# Substitutions in a minibinder against a DUF4348 protein

The target is a DUF4348 domain-containing protein from Bacteroidota.

Target sequence: MRYLFTLLSLILLLNCKITIGQHVDCDKTKISNSDKFLLNEFWKKFTLAINAKNKAELSTLIKFPFTCDYCEIKTVNKTNGLYLKVTKKLFYQSQYKIFLDPKLQKIVNKENILDILSVTSENNHCHYDFSYVSIKQSKDWEGQQHFFSLKKVNGKFVITSAWTIP

Starting minibinder: MRRILMSLRDEDGNLVLQEIVVRYDPADDTHTQTRTYYVRDDDGNWVAVPGRYTRYTVDDDGEPHPLEFIDYPLPFKLR

The two are predicted to dock like this:
Amino acid sequence: MRYLFTLLSLILLLNCKITIGQHVDCDKTKISNSDKFLLNEFWKKFTLAINAKNKAELSTLIKFPFTCDYCEIKTVNKTNGLYLKVTKKLFYQSQYKIFLDPKLQKIVNKENILDILSVTSENNHCHYDFSYVSIKQSKDWEGQQHFFSLKKVNGKFVITSAWTIP
Amino acid sequence: MRRILMSLRDEDGNLVLQEIVVRYDPADDTHTQTRTYYVRDDDGNWVAVPGRYTRYTVDDDGEPHPLEFIDYPLPFKLR
């Protein structure tokens, strides 16, 4: 009886574990030369749009609606997957401001996308992300990172998600 | 529960995996976030290394406020 419950617990733990093998398989795919070129083209356009604070140009680099777990107060319960879906209208009205962070501007002017890009897996999906530190770690706090997820859509890379940890 | 795996590189360019798990405890309205690193040993097996533990609340504005933070020393350096 006790061994049956122990075995069930082990099976449940295996089923709940994010599979390292699935993530590694996704990450093993080398970024093709074509994708490297497209990522660099995205980064050039993104950097120019950020520096110019150009909403219209930024909007061409985003797949709408995009998900945002820190846009407005409505992202309060992001641990349970509650987040804002930002439409193009809402972006122009207010949410474009997440791209005006001076810390983001510093990163796009300092770094090459291929040097900071990472592969991320969540909910059995993998995607490219880039990030920056929005709150530095201190003695009492791990800080915060902001992430943007990228996906190739119609032959170009676009932002599909904006999220934070924590 | 939220679970995220991310690919990082150590200073030698070796692949390091970062697992981030966020849990919510409704009993006291707190969140915990753990970071566990996975590195390859000499036999090519993935070995778990504890990285960070954070417990925090989220205010009505969505801002996290720390309650507890443990930053474990790592036996490797990240790029």

Every structure and outcome here is a computed prediction, with no laboratory measurement behind it.

## The target loop around Glu142

Does changing binder proline 66 to glutamine and phenylalanine 69 to leucine leave binding intact? Both rest on target Trp141, and Phe69 also touches target Gln137, Asp140 and Glu142.

Result: Yes, and predicted binding improves, so both substitutions are kept. The binder shifts, both new residues touch target Trp141, and Gln66 hydrogen bonds to the target backbone at Asp140 and Glu142. Glutamine's amide offers bonds that proline cannot, which may explain the gain, though the leucine could contribute too.

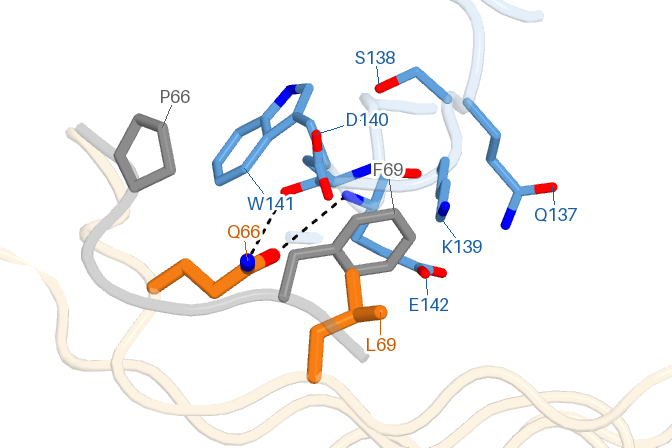
Binder proline 66 to glutamine and phenylalanine 69 to leucine, with old side chains gray, new ones orange and target Gln137 through Glu142 blue. Each close-up shows one of several predicted models, with close polar atoms joined by dashes; the text follows the consensus of the predictions, so the two can differ.

What is the impact of changing binder glutamine 33 to arginine and glutamine 66 to isoleucine? Gln33 hydrogen bonds to target Glu142 and touches target Ile165, while Gln66 holds the loop's backbone.

Result: Predicted binding strength falls sharply. The mutant cannot be placed reliably, so its contacts are unknown. Isoleucine's side chain cannot hydrogen bond and arginine may be too long, so either could be responsible.

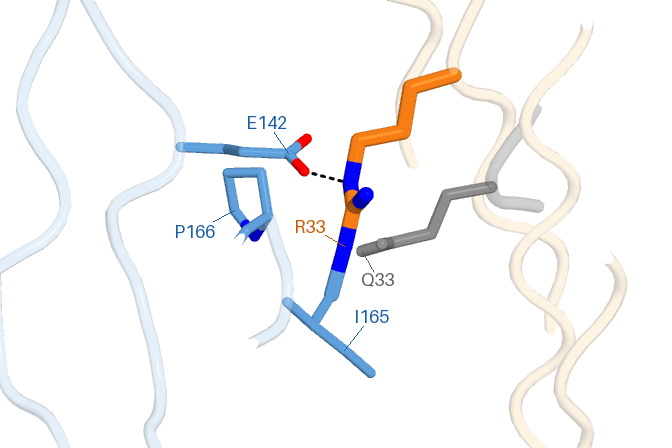
Binder glutamine 33 to arginine, with target Glu142, Ile165 and Pro166.

Does affinity improve on changing binder glutamine 33 to tyrosine and tryptophan 46 to aspartate? Gln33 meets target Glu142 and Ile165, whereas Trp46, on the fourth strand, now makes no lasting target contact.

Result: No, predicted affinity drops steeply, and no dependable binding arrangement emerges. Position 33 may lack room for larger residues, but losing the tryptophan could also unsettle the binder's fold.

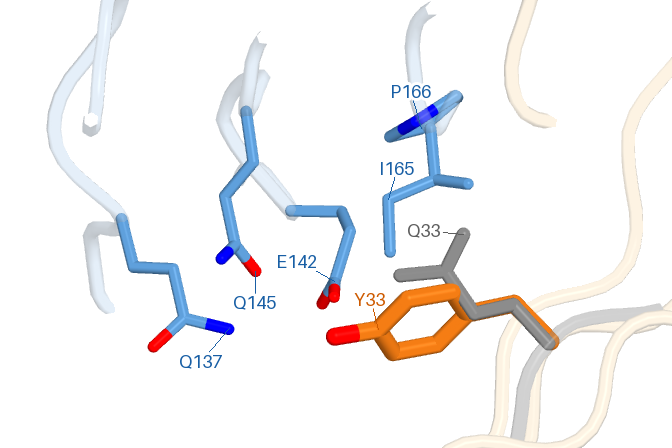
Binder glutamine 33 to tyrosine, overlaid on the earlier design's pose, with target Glu142, Gln145 and Ile165.

Could changing binder arginine 52 to glutamine and glutamine 66 to arginine boost binding? Arg52 forms a salt bridge with target Glu142 and bonds to the target backbone at Ser138 and Trp141; Gln66 bonds to the same loop.

Result: No, binding is predicted to weaken greatly. Gln52 merely rests against target Gln137 and Glu142. The binder shifts, and its Arg66 gains a salt bridge to Glu142 while its Arg35 loses one. A new charge pair apparently cannot replace the lost network of bonds.

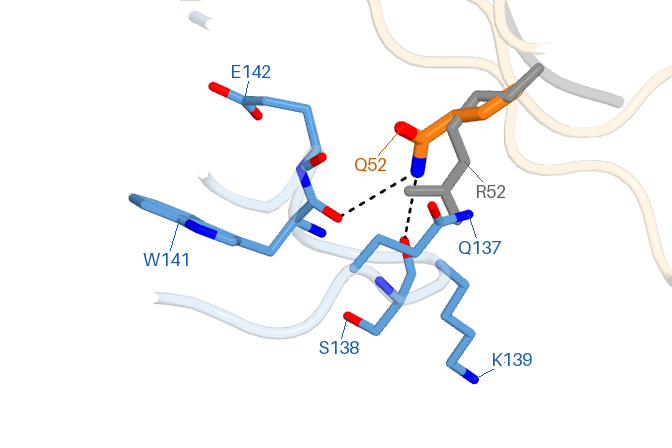
Binder arginine 52 to glutamine, with target Gln137, Ser138, Trp141 and Glu142.

## The target's sheet and its surroundings

How does changing binder serine 7 to proline and aspartate 71 to valine compare with the best design so far? Ser7, on the first strand, only grazes target Asp115, and Asp71, on the fifth, has no regular target partner.

Result: The mutant is predicted to outperform it, and both substitutions carry forward. Pro7 meets target Lys28, Val71 meets target Lys139, and binder Met6 settles against target Phe147. Both new side chains are nonpolar and may suit the lysines' hydrocarbon stems, but their separate contributions are unknown.

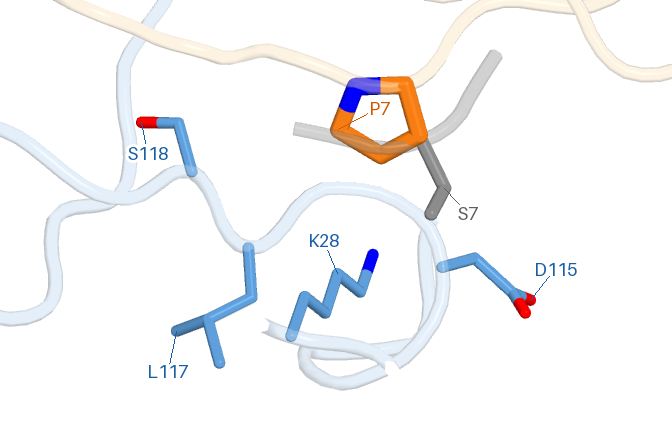
Binder serine 7 to proline, with target Lys28, Asp115, Leu117 and Ser118.

Would changing binder isoleucine 20 to valine and valine 47 to histidine strengthen, weaken or preserve binding? Ile20, on the second strand, touches target Ile165, while Val47 makes no consistent target contact.

Result: It preserves binding, by this prediction, and neither substitution is kept. Val20 still reaches Ile165 and His47 finds no partner, suggesting that a slightly smaller nonpolar residue suffices at position 20.

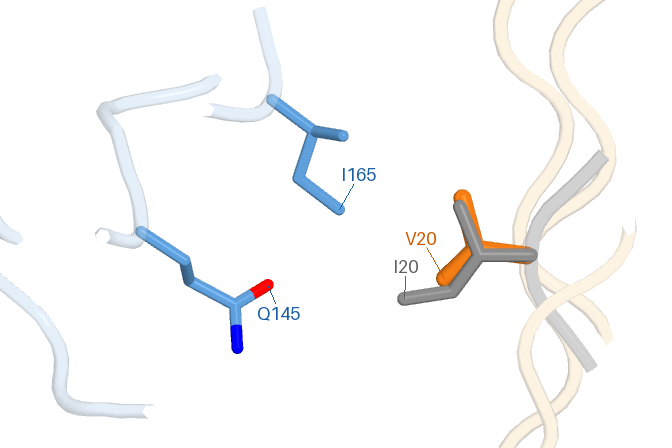
Binder isoleucine 20 to valine, with target Gln145 and Ile165.

Does binding survive changing binder isoleucine 4 to alanine and tyrosine 38 to glutamate? Ile4 nestles among target Thr120, Phe147, Trp163 and Ile165; Tyr38, on the third strand, has no firm target contact.

Result: No, predicted binding is badly impaired. Ala4 only brushes target Val119 and Thr120, and Glu38 hardly reaches target Gly21. A methyl group probably leaves the hydrophobic patch poorly covered, although the new charge at position 38 may also hurt.

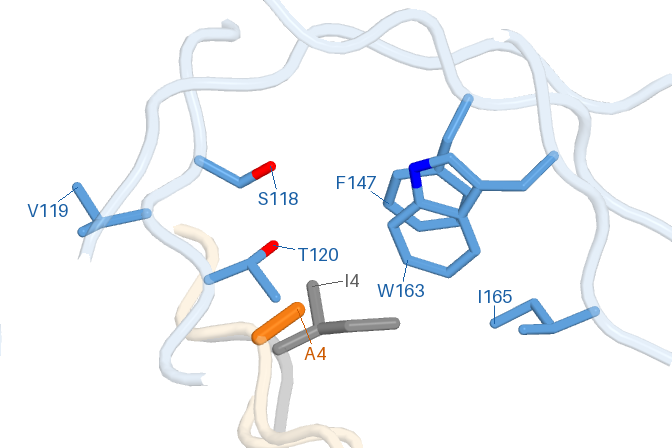
Binder isoleucine 4 to alanine, with target Thr120, Phe147, Trp163 and Ile165.

What happens to binding strength on changing binder leucine 5 to glutamate and leucine 69 to alanine? Leu5 pairs its backbone with that of target Val119, and Leu69 leans on target Asp140 and Trp141.

Result: Predicted strength is essentially unaffected, and the mutant is set aside. Glu5 retains the backbone bond, which needs no particular side chain. Ala69 loses touch with the loop, but binder Gln33, Arg52 and Thr54 gain contacts with target Glu142 that may compensate.

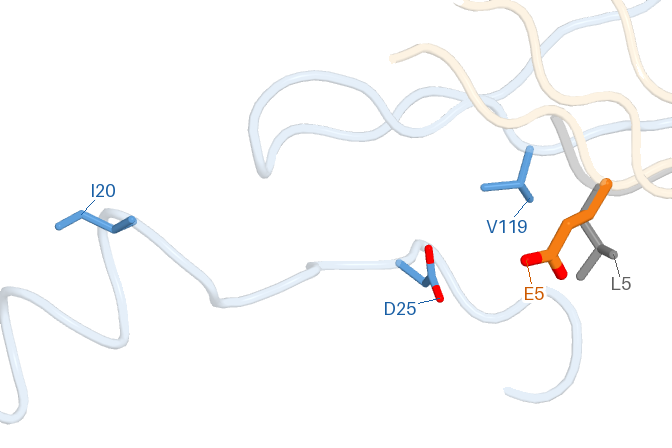
Binder leucine 5 to glutamate, with target Ile20, Asp25 and Val119.

Does changing binder arginine 2 to phenylalanine and glutamine 66 to arginine improve affinity? Arg2 lies against target Thr120 and Trp163 and forms a salt bridge with target Glu122. Gln66 bonds to the target backbone at Asp140 and Glu142.

Result: No, modelled affinity falls a long way, and the binder's placement becomes uncertain. Each replacement of Gln66 so far accompanies a large loss, which suggests its amide matters, though it is never changed alone.

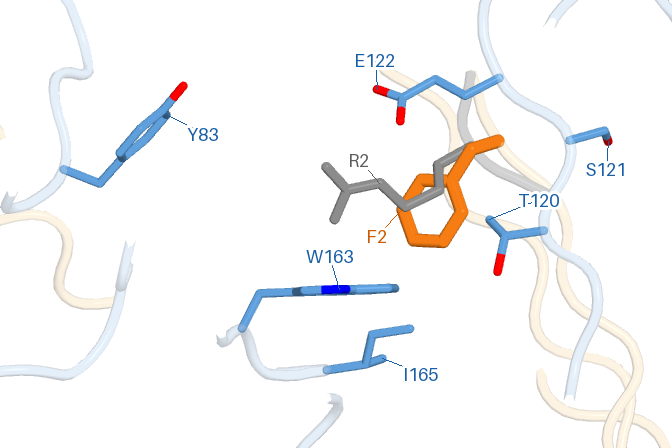
Binder arginine 2 to phenylalanine, with target Thr120, Glu122 and Trp163.

## The target's C-terminal proline

Could binding gain from changing binder asparagine 45 to isoleucine and tyrosine 56 to valine? Both sit on the fourth strand, where only Tyr56 holds a target residue, Pro166.

Result: No, binding is expected to be much reduced. Neither new residue engages the target, and the binder shifts: its Gln33 leaves target Glu142 and Ile165, while its Arg9 forms salt bridges with target Glu111 and Asp115. Aromatic rings stack well on proline, so Tyr56 may help orient the binder, though position 45 could also matter.

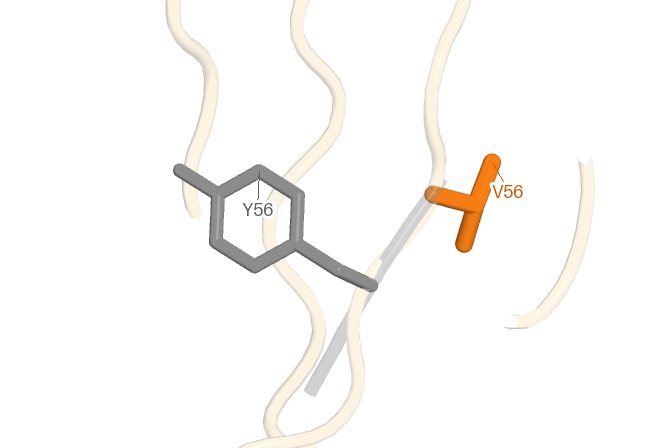
Binder tyrosine 56 to valine, with the old binder overlaid on the new pose and no target residue near enough to draw.

## The strand pairing around target Ser121

How does changing binder arginine 3 to lysine and leucine 17 to isoleucine measure up to the best design so far? Arg3 shares a backbone hydrogen bond with target Ser121, and Leu17 has no persistent target contact.

Result: The mutant is predicted to match it and is not adopted. Lys3 keeps the bond and Ile17 stays unengaged, as seems reasonable for such conservative substitutions.

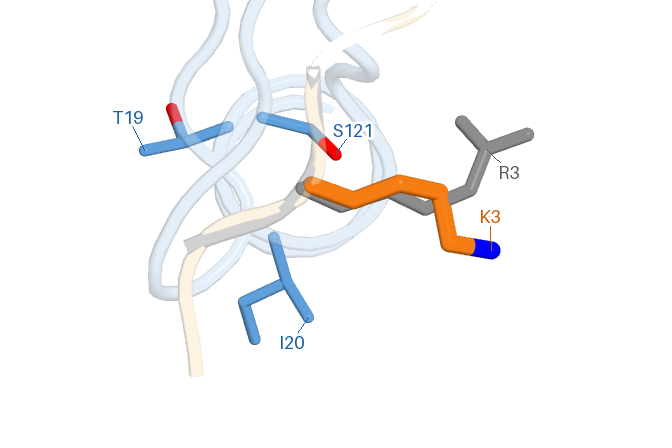
Binder arginine 3 to lysine, with target Thr19, Ile20 and Ser121.

Is binding strengthened, weakened or preserved by changing binder arginine 3 to valine and glutamate 19 to glycine? Arg3 pairs with target Ser121, while Glu19, on the second strand, lacks a stable target partner.

Result: It is preserved, by the computed estimate, and the design stays as it is. Val3 makes the same backbone bond, so neither length nor positive charge appears necessary here.

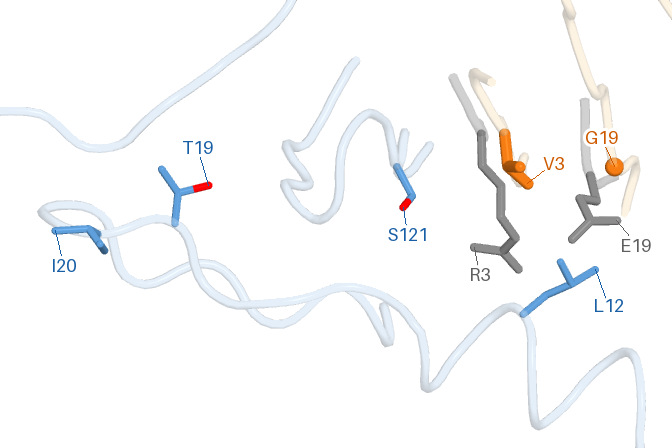
Binder arginine 3 to valine and glutamate 19 to glycine, with target Leu12, Thr19, Ile20 and Ser121.

Does changing binder arginine 2 to lysine and leucine 17 to phenylalanine leave binding intact? Arg2 touches target Thr120 and Trp163 and pairs its charge with target Glu122; Leu17 has no settled contact.

Result: Yes, predicted binding is essentially untouched, and neither substitution is retained. Lys2 touches the same residues without the salt bridge, and Phe17 adds no contact. Packing by a long side chain may matter more here than the bridge itself.

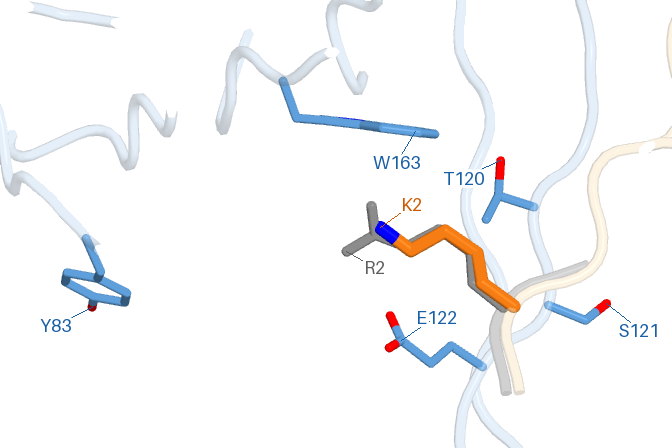
Binder arginine 2 to lysine, with target Thr120, Glu122 and Trp163.

## The target's loops and Phe147

What effect does changing binder aspartate 60 to glutamate and proline 64 to asparagine have? Asp60, in a loop, skims target Lys78, and Pro64 rests on target Pro166.

Result: Computed binding strength is about the same, so the mutant is passed over. Glu60 has no lasting contact, while Asn64 still touches Pro166 and hydrogen bonds to its backbone. That bond may only repay the cost of drawing the amide out of water.

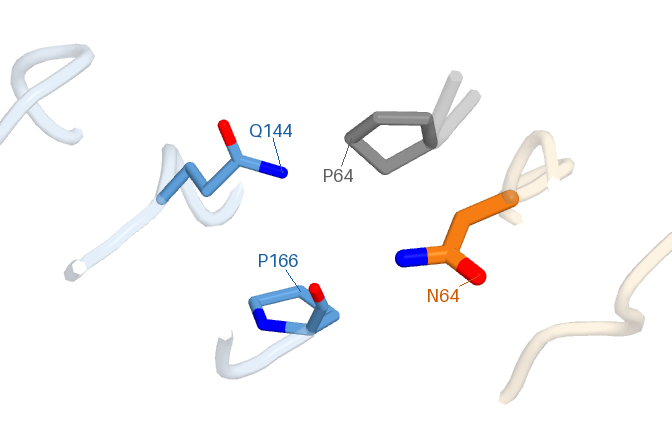
Binder proline 64 to asparagine, with target Gln144 and Pro166.

Is affinity improved by changing binder proline 7 to glutamate and arginine 52 to glutamine? Pro7 touches target Lys28, while Arg52 engages target Gln137, Ser138, Trp141 and Glu142.

Result: No, predicted affinity drops severely, leaving no trustworthy complex to inspect. Several mutants lose the Lys28 contact harmlessly, whereas both carrying Gln52 fare badly. Losing the arginine is therefore the likelier cause, although it is not isolated.

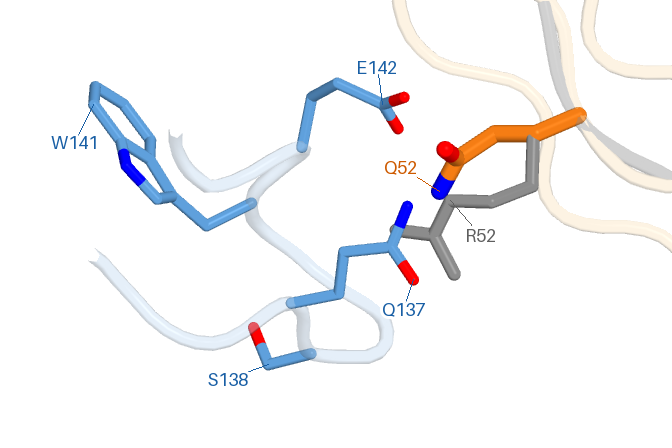
Binder arginine 52 to glutamine, overlaid on the earlier design's pose, with target Gln137, Ser138, Trp141 and Glu142.

Could changing binder methionine 6 to phenylalanine and glutamate 19 to aspartate boost binding? Met6 lies against target Ser118 and Phe147, and Glu19 makes no regular target contact.

Result: No, predicted binding is reduced, and the mutant is dropped. Phe6 touches the same residues and Asp19 stays unengaged, while binder Val71 loses target Lys139. The contacts do not clearly explain the decline; perhaps a rigid ring fits less well than flexible methionine.

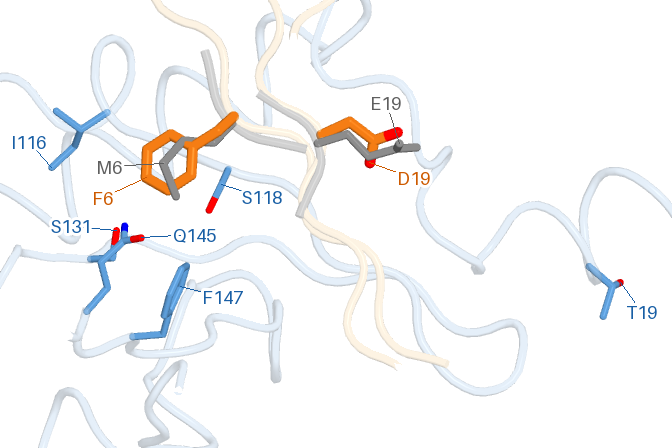
Binder methionine 6 to phenylalanine and glutamate 19 to aspartate, with target Ser118, Ser131, Gln145 and Phe147.

## The whole interface

The best design overall carries proline 66 to glutamine, phenylalanine 69 to leucine, serine 7 to proline and aspartate 71 to valine. It is predicted to bind far better than the start, with a confidently modelled interface.

Final sequence: MRRILMPLRDEDGNLVLQEIVVRYDPADDTHTQTRTYYVRDDDGNWVAVPGRYTRYTVDDDGEPHQLELIVYPLPFKLR

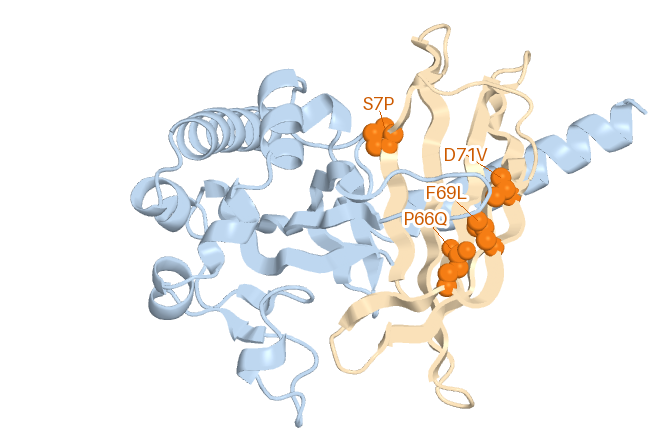
The final complex, with the target pale blue, the binder pale orange and side chains that differ from the start as orange spheres.

Along the target's sheet, the predictions favor backbone pairing through binder positions 3 and 5, whose side chains can vary. They also favor nonpolar cover for target Phe147, Trp163 and Ile165: a sizeable branched residue at binder position 4, methionine at 6, and isoleucine or valine at 20. Arginine or lysine suits binder position 2.

At the target loop around Glu142, they favor hydrogen bond donors and positive charge, supplied by binder Gln33, Arg52 and Gln66, alongside the untested Arg35. Binder Tyr56 adds an aromatic ring against target Pro166.

Because substitutions come in pairs, these preferences remain inferences. The predictions argue against shrinking binder Ile4 or Tyr56, placing phenylalanine at binder position 2 or 6, and replacing binder Gln33, Arg52 or Gln66.